Substitutions in a nanobody against a DUF4286 family protein

The starting design is a 117-residue nanobody that sits across the helices and strands of a DUF4286 family protein from Alphaproteobacteria. All structures here are computed, and every outcome is a prediction from the modelled interface rather than a measurement.

Target sequence: MEKFTSIITTTFPSNPAFLEWETITKDFFLSDKNIVRFLKENGMTKWTWSKTDEIEPVRVVIVMEYENKESFEKCQKIFSKYMPNIRNKGMIYKSNIIRGNVIFDQI

Starting nanobody: QLQLVESGGGLVQAGGSLRLSCTASGSYEAIGWFRQGPGKEREFVASINLVVDDTYYADSVKGRFTISRDNAKNTLYLQMNSLKSEDTAVYYCAAILYIEDLGFNVWGKGTRVTVSS

A model of the two together, with the target as the first chain:
Amino acid sequence: MEKFTSIITTTFPSNPAFLEWETITKDFFLSDKNIVRFLKENGMTKWTWSKTDEIEPVRVVIVMEYENKESFEKCQKIFSKYMPNIRNKGMIYKSNIIRGNVIFDQI
Amino acid sequence: QLQLVESGGGLVQAGGSLRLSCTASGSYEAIGWFRQGPGKEREFVASINLVVDDTYYADSVKGRFTISRDNAKNTLYLQMNSLKSEDTAVYYCAAILYIEDLGFNVWGKGTRVTVSS
């Protein structure tokens, strides 16, 4: 079955807004919880955040990759179970997402 | 711009029932209810994930509350049964545009629920 990719571009109005989101989100997932292990066990194979050189606005590209679409769906359930426990401030500025099957993978 | 408008709050006696509504003006991938009681932090109540068509409940409300949605009206409901005084709170509708945003990022203004003994 084909690998599956989710790519999201998140726009923050300023560096302080991005840093607040980064701190809250990393602290949640990097605490002593087994959430990252559950994602790996259910087929998540890549999770990266890449920040652009922009300073106002700040943009972050988040890449998530999965063994297949079924793994993506399992991980969606894991995220949905844990998201209510993230102590976010309800702040969103702008997001765009693309999801799809991998059709070429030579590296 | 997604906007969320709650309604249906009010005063109800313990053991009673109440239904909350939340009308949305746009699209989302998850939507749900949070509540904030007096002097307490905001807490999760229930949600629907539309990508995988699944529902989630806080342990404190399982078996008493039911979340549902009318797609044609773009309206979310919370049926609250067997209400207790600890259910007294301002109830907020909240949504996630994309699950990968990793948090509820659109919020309504809230509707007040008071449960009297």
């Amino acid at each position: 079955m084909e690998k599956f990719t989710s790519i999201i571009t998140t726009t923050f109005p300023s560096n302080p807004a991005f840093l607040e989101w980064e701190t809250i989100t990393k602290d949640f997932f990097l605490s002593d919880k087994n959430i990252v292990r559950f994602l790996k066990e259910n087929g998540m194979t890549k999770w990266t955040w890449s920040k652009t050189d922009e300073i106002e606005p700040v943009r972050v590209v988040i890449v998530m990759e999965y063994e297949n679409k079924e793994s993506f769906e399992k991980c969606q359930k894991i995220f949905s179970k844990y998201m209510p426990n993230i102590r976010n401030k309800g702040m969103i500025y702008k997001s765009n997402i693309i999801r799809g099957n991998v059709i070429f993978d030579q590296i | 711009q997604l906007q969320l408008v709650e309604s249906g709050g009010g005063l109800v006696q313990a053991g009673g029932s109440l239904r909350l509504s939340c009308t949305a003006s746009g699209s989302y991938e998850a939507i749900g209810w949070f509540r904030q009681g007096p002097g307490k932090e905001r807490e999760f109540v229930a949600s629907i994930n539309l990508v995988v068509d699944d529902t989630y409940y806080a342990d404190s409300v399982k078996g008493r509350f039911t979340i549902s949605r009318d797609n044609a009206k773009n309206t979310l409901y919370l049926q609250m049964n067997s209400l207790k005084s600890e259910d007294t709170a301002v109830y907020y509708c909240a949504a996630i545009l994309y699950i990968e945003d990793l948090g509820f990022n659109v919020w309504g203004k809230g509707t007040r629920v008071t449960v009297s003994s």

Numbering runs sequentially along each chain, with no antibody scheme, and residues belong to the nanobody unless marked as the target's. N49, V51, V52, D54 and Y56 line the helical stretch from target F72 to K81. In the third binding loop, Y98 and E100 lie against the target's strands, while I99 and L102 meet its helices. Each variant is compared with the parent sequence, the best design so far.

What does N49R+I99S do? N49 hydrogen-bonds to target S80, and I99 rests against target Q76 and F79.

Result: The pair is predicted to weaken binding greatly, leaving no reliable bound model. Serine may offer too little nonpolar surface, or arginine may crowd the helix.

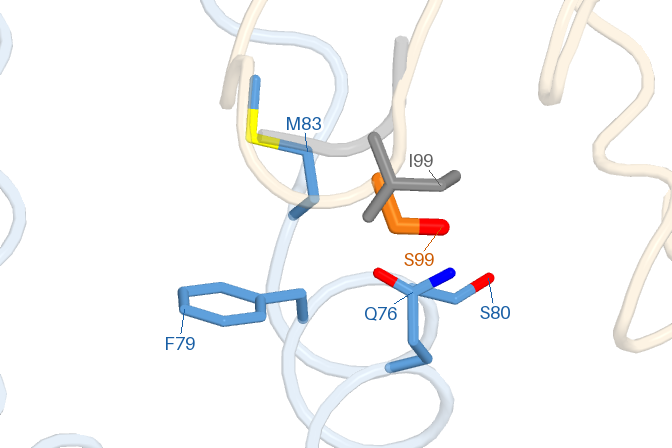
I99S near target Q76, F79 and M83, with the old side chain gray, the new one orange and target residues blue. The close-ups each come from a single predicted structure, whose polar contacts are dashed; only those that persist from model to model count as bonds in the text.

How does D101T fare, given that D101 hydrogen-bonds to target S95 on a strand?

Result: Predicted binding is essentially unchanged, and the parent sequence stays. Threonine leans on target I8 instead, perhaps an even trade.

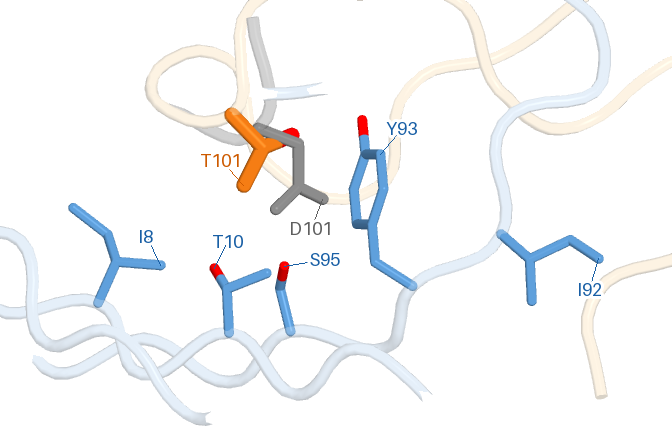
D101T with target I8, T10 and S95.

What about Y56H, at a tyrosine lying against target S80 and K81?

Result: Binding is predicted to hold steady, so Y56 remains. Histidine touches target K81 and hydrogen-bonds to target S80, while E41 gains a salt bridge to target R87. Either polar ring seems to fit.

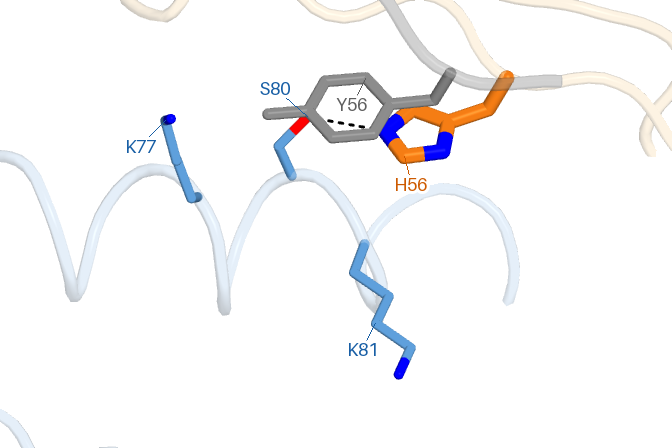
Y56H beside target K77, S80 and K81.

What happens with V52R+E100F? V52 touches target E73, Q76 and K77. E100 hydrogen-bonds to target S6, pairs with target R99 and lies against target I8, M64 and I97.

Result: This is predicted to diminish binding sharply, and the nanobody's placement becomes uncertain. Phenylalanine cannot make glutamate's polar bonds, and arginine may repel target K77.

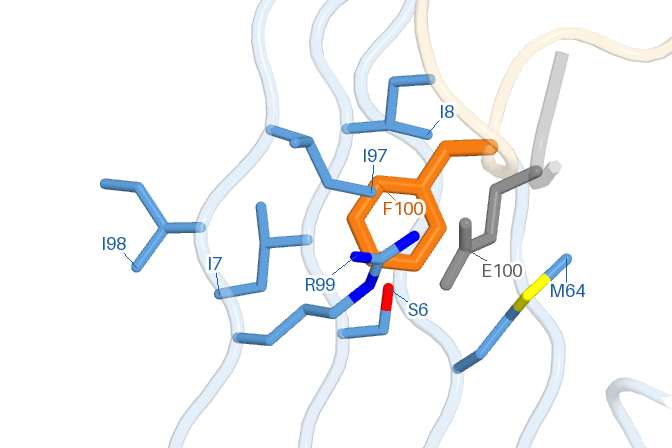
E100F laid onto the parent's pose, near target S6, I8 and R99.

And I99H+E100Y, which replaces the neighbors facing target F79 and R99?

Result: Much weaker binding is predicted, without a dependable complex. Added polarity at 99 or the missing charge at 100 could be responsible.

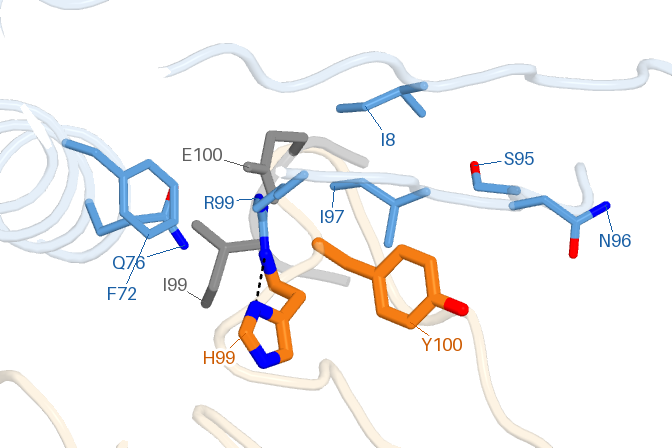
I99H+E100Y among target I8, Q76 and R99.

How about E29Y+L102R? E29 forms a salt bridge with target R99, and L102 nestles among target T25, F29, W47 and F79.

Result: The variant is predicted to weaken binding severely, and its contacts cannot be trusted. It removes an acidic partner and brings charge to a largely nonpolar patch, both plausible costs.

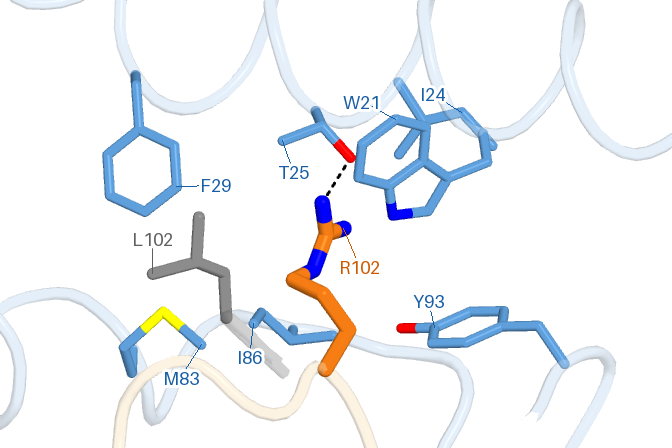
L102R near target W21, T25 and F29.

What comes of V51W+I99Y? V51 sits against target F72 and Q76, and I99 against target Q76 and F79.

Result: Predicted binding falls steeply, with no convincing arrangement. The aromatic rings may be too bulky for this helix face.

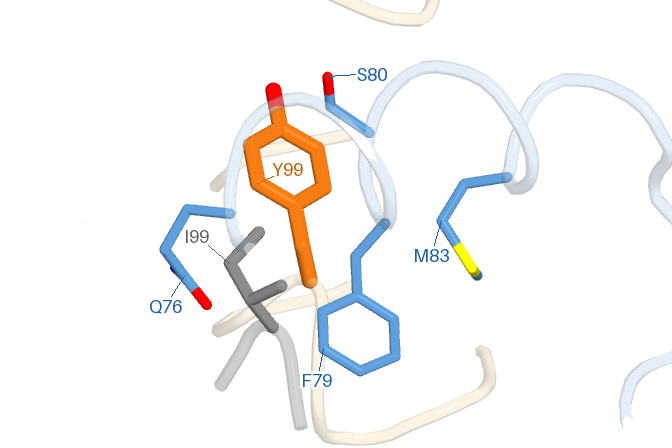
I99Y beside target Q76, F79 and M83.

What if Y56K+L102K replaces the tyrosine beside target K81 and the leucine beside target F29?

Result: The lysines are predicted to diminish binding greatly. No clear complex emerges, but repulsion from target K81 or a buried charge at 102 could explain it.

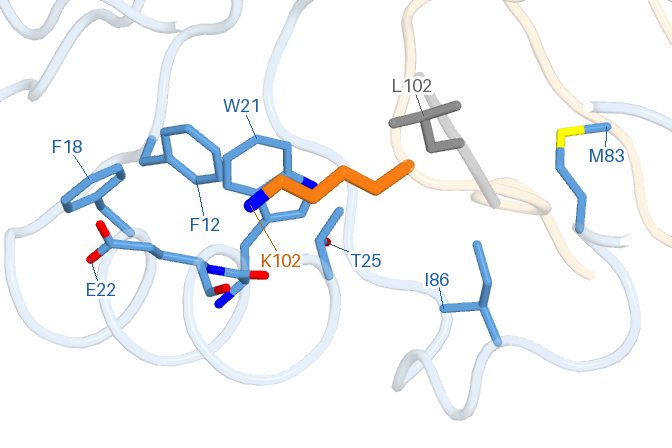
L102K laid onto the parent's pose, near target W21, T25 and M83.

Does L102Q+N105L change things? L102 occupies its aromatic patch, while N105 only grazes the loop at target G90, M91 and I92.

Result: Binding is predicted to weaken drastically, and the docking is doubtful. Glutamine may be too polar for the patch, though N105L could contribute.

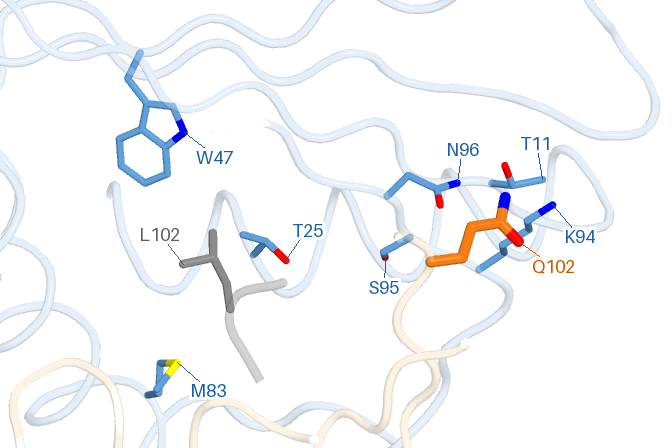
L102Q laid onto the parent's pose, near target T25, W47 and M83.

Where does E100R+L102I lead, replacing the glutamate paired with target R99 and the leucine against target F79?

Result: It is predicted to diminish binding heavily, with no settled placement. Arginine probably repels target R99, and the effect of isoleucine's different branching cannot be separated out.

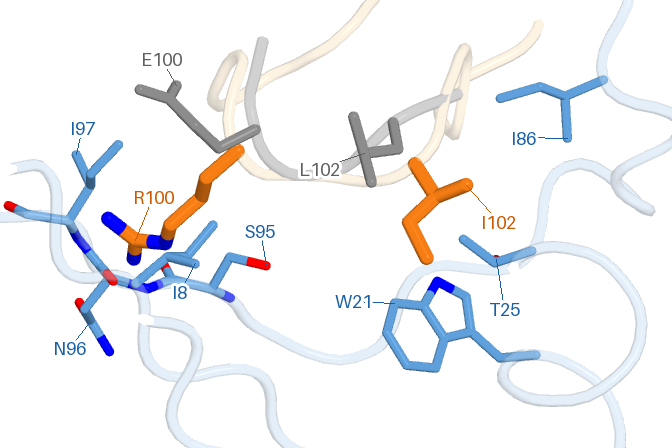
E100R+L102I laid onto the parent's pose, near target I8, W21 and T25.

What does E100K do alone, at the residue bonded to target S6 and R99?

Result: This substitution is predicted to weaken binding greatly, leaving no credible complex. The likely cause is a positive charge replacing the arginine's negative partner.

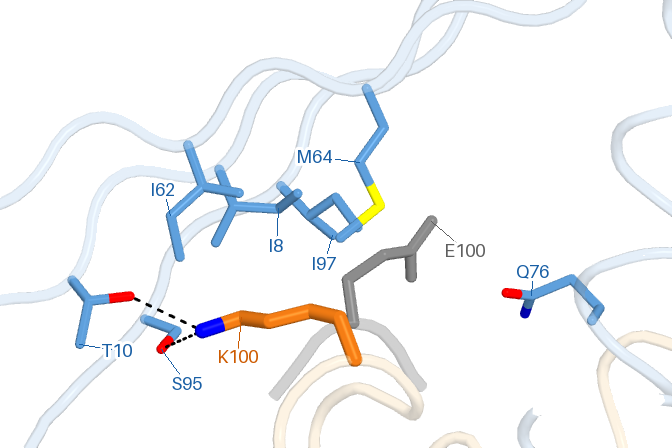
E100K with target I8, M64 and I97.

How does L97I+E100A compare? L97 has no consistent target contact, whereas E100 reaches across the strands to target S6 and R99.

Result: The pair is predicted to weaken binding, so the starting design remains the parent sequence. Alanine still touches target I8 and M64 but loses the polar bonds. Being small and neutral may explain why it costs less than the other replacements at 100.

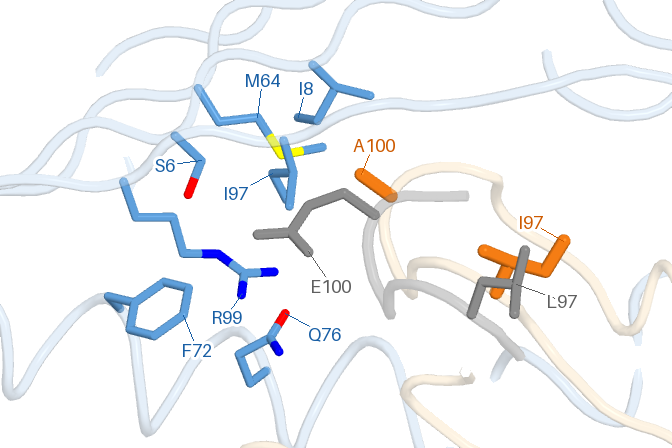
L97I+E100A near target S6, I8, M64 and R99.

What about I99M+N105R? I99 meets target Q76 and F79, and N105 skims the loop around target G90.

Result: Together they are predicted to strengthen binding greatly, and this becomes the parent sequence. Methionine keeps isoleucine's contacts and reaches target M83, plausibly because it is longer and flexible. R105 hydrogen-bonds to the backbone of target G90 and rests on target I92, while N49 gains hydrogen bonds to target Q76. Either substitution, or both, could drive the gain.

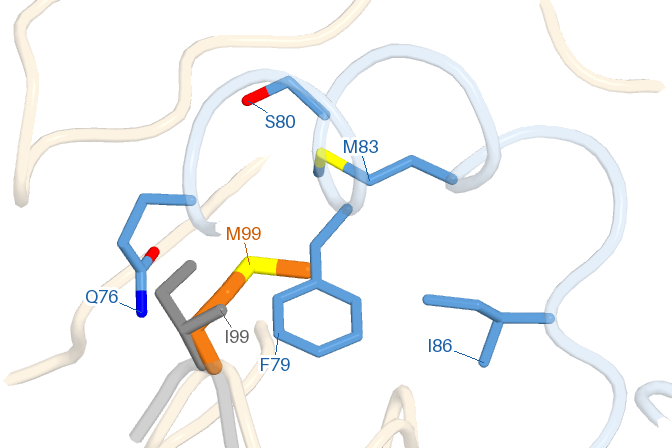
I99M beside target Q76, F79 and M83.

What follows from E29D+G103R? E29 pairs with target R99, and G103 lightly brushes target I86 and N88.

Result: Binding is predicted to diminish, and neither substitution is kept. D29 retains the salt bridge, and R103 hydrogen-bonds to target T25 and touches target M91. These contacts do not explain the loss.

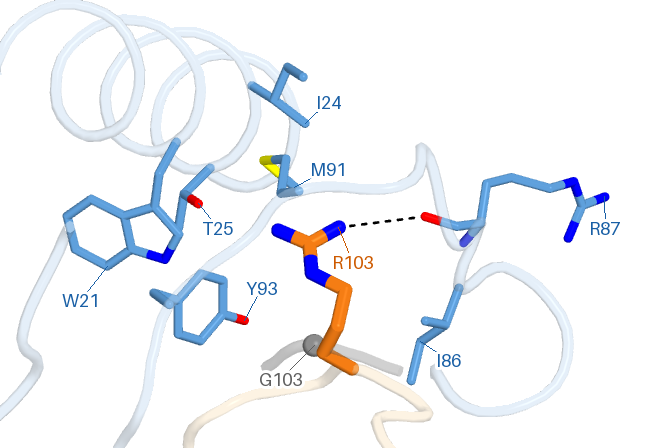
G103R among target W21, T25 and M91.

How does V52D fare, where valine lies against target E73, Q76 and K77?

Result: It is predicted to weaken binding, so V52 stays. Aspartate scarcely reaches target K77, and N49 loses its hydrogen bonds to target Q76. Poorer packing and repulsion from target E73 are possible reasons.

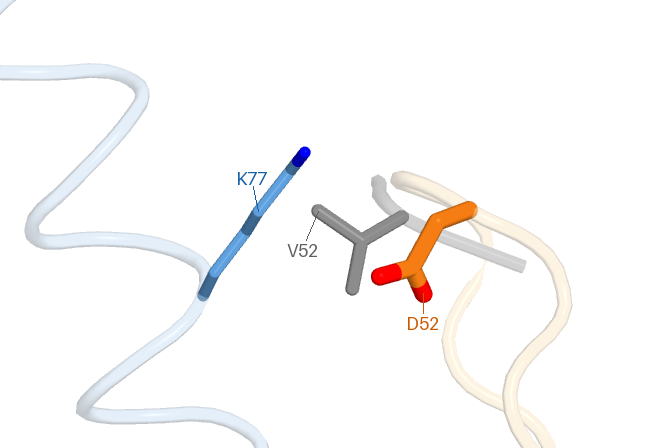
V52D beside target K77, with the parent laid onto the variant's pose.

What does G103T+R105N do? G103 makes only glancing contact with target I86 and N88, while R105 engages target G90 and I92.

Result: The combination is predicted to boost binding and becomes the parent sequence. Threonine hydrogen-bonds to target W21 and fits against target N88, K89 and I92, while the restored N105 hardly meets the loop. Threonine may fill a gap left by glycine, though it is not tested alone.

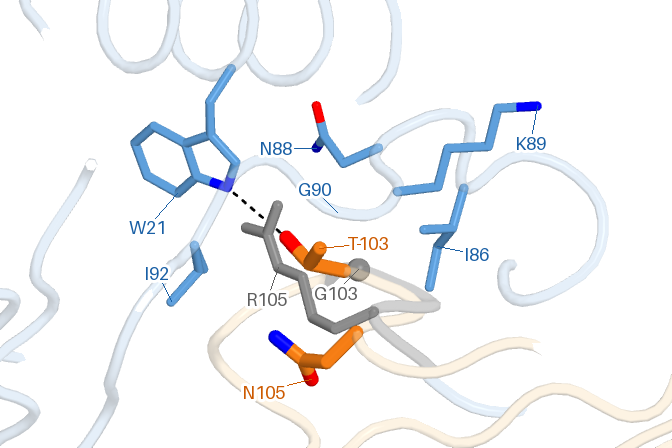
G103T+R105N with target W21, N88, G90 and I92.

And I96F, at an isoleucine now just within reach of target M83 and I86?

Result: Phenylalanine is predicted to strengthen binding and is carried forward. Its ring presses against both residues, probably filling nonpolar space. R42 also gains a hydrogen bond to the backbone of target I86, and L97 meets target I92.

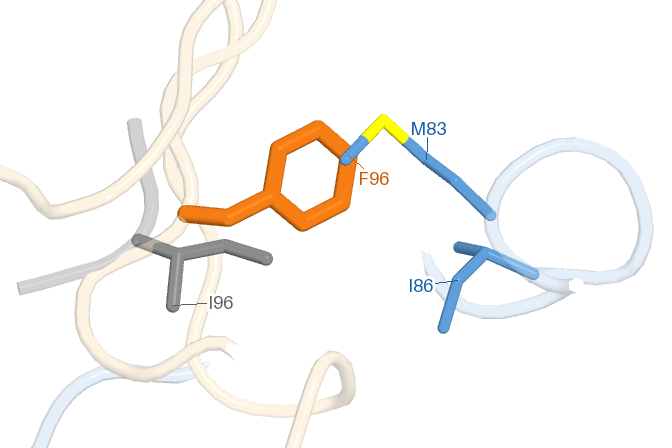
I96F beside target M83 and I86.

The best design overall is I96F+I99M+G103T. It is predicted to bind far more strongly than the start, with a confidently modelled interface.

Final nanobody: QLQLVESGGGLVQAGGSLRLSCTASGSYEAIGWFRQGPGKEREFVASINLVVDDTYYADSVKGRFTISRDNAKNTLYLQMNSLKSEDTAVYYCAAFLYMEDLTFNVWGKGTRVTVSS

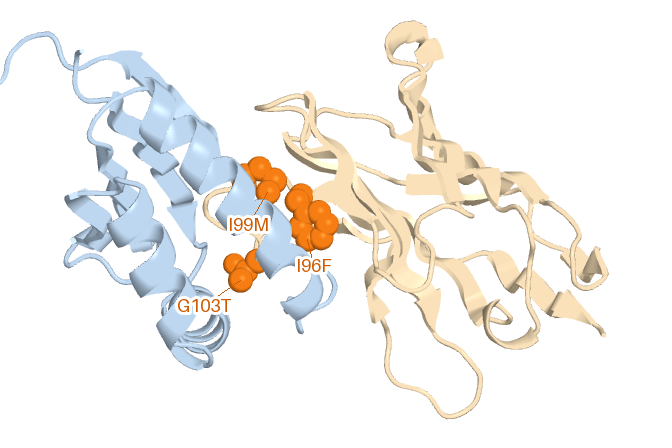
The final complex, with the target pale blue, the nanobody pale orange and the I96F+I99M+G103T side chains as orange spheres.

For this target, the predictions favor a third loop that covers target F79, M83 and I86 with nonpolar side chains: an aromatic ring at 96, flexible methionine at 99 and leucine at 102. They favor glutamate at 100, which joins E29 in pairing with target R99 and hydrogen-bonds to target S6 and Y66. In the final model, Y98 lies along the strand at target S95 to I97, T103 settles by target I24, T25 and N88, and N49, V51 and V52 hold the helix around target Q76.

The clearest things to avoid are lysine at 100 and aspartate at 52. The predictions also disfavor other replacements at 100, charged or polar residues at 102, and serine or rings at 99, although that evidence comes only from paired substitutions.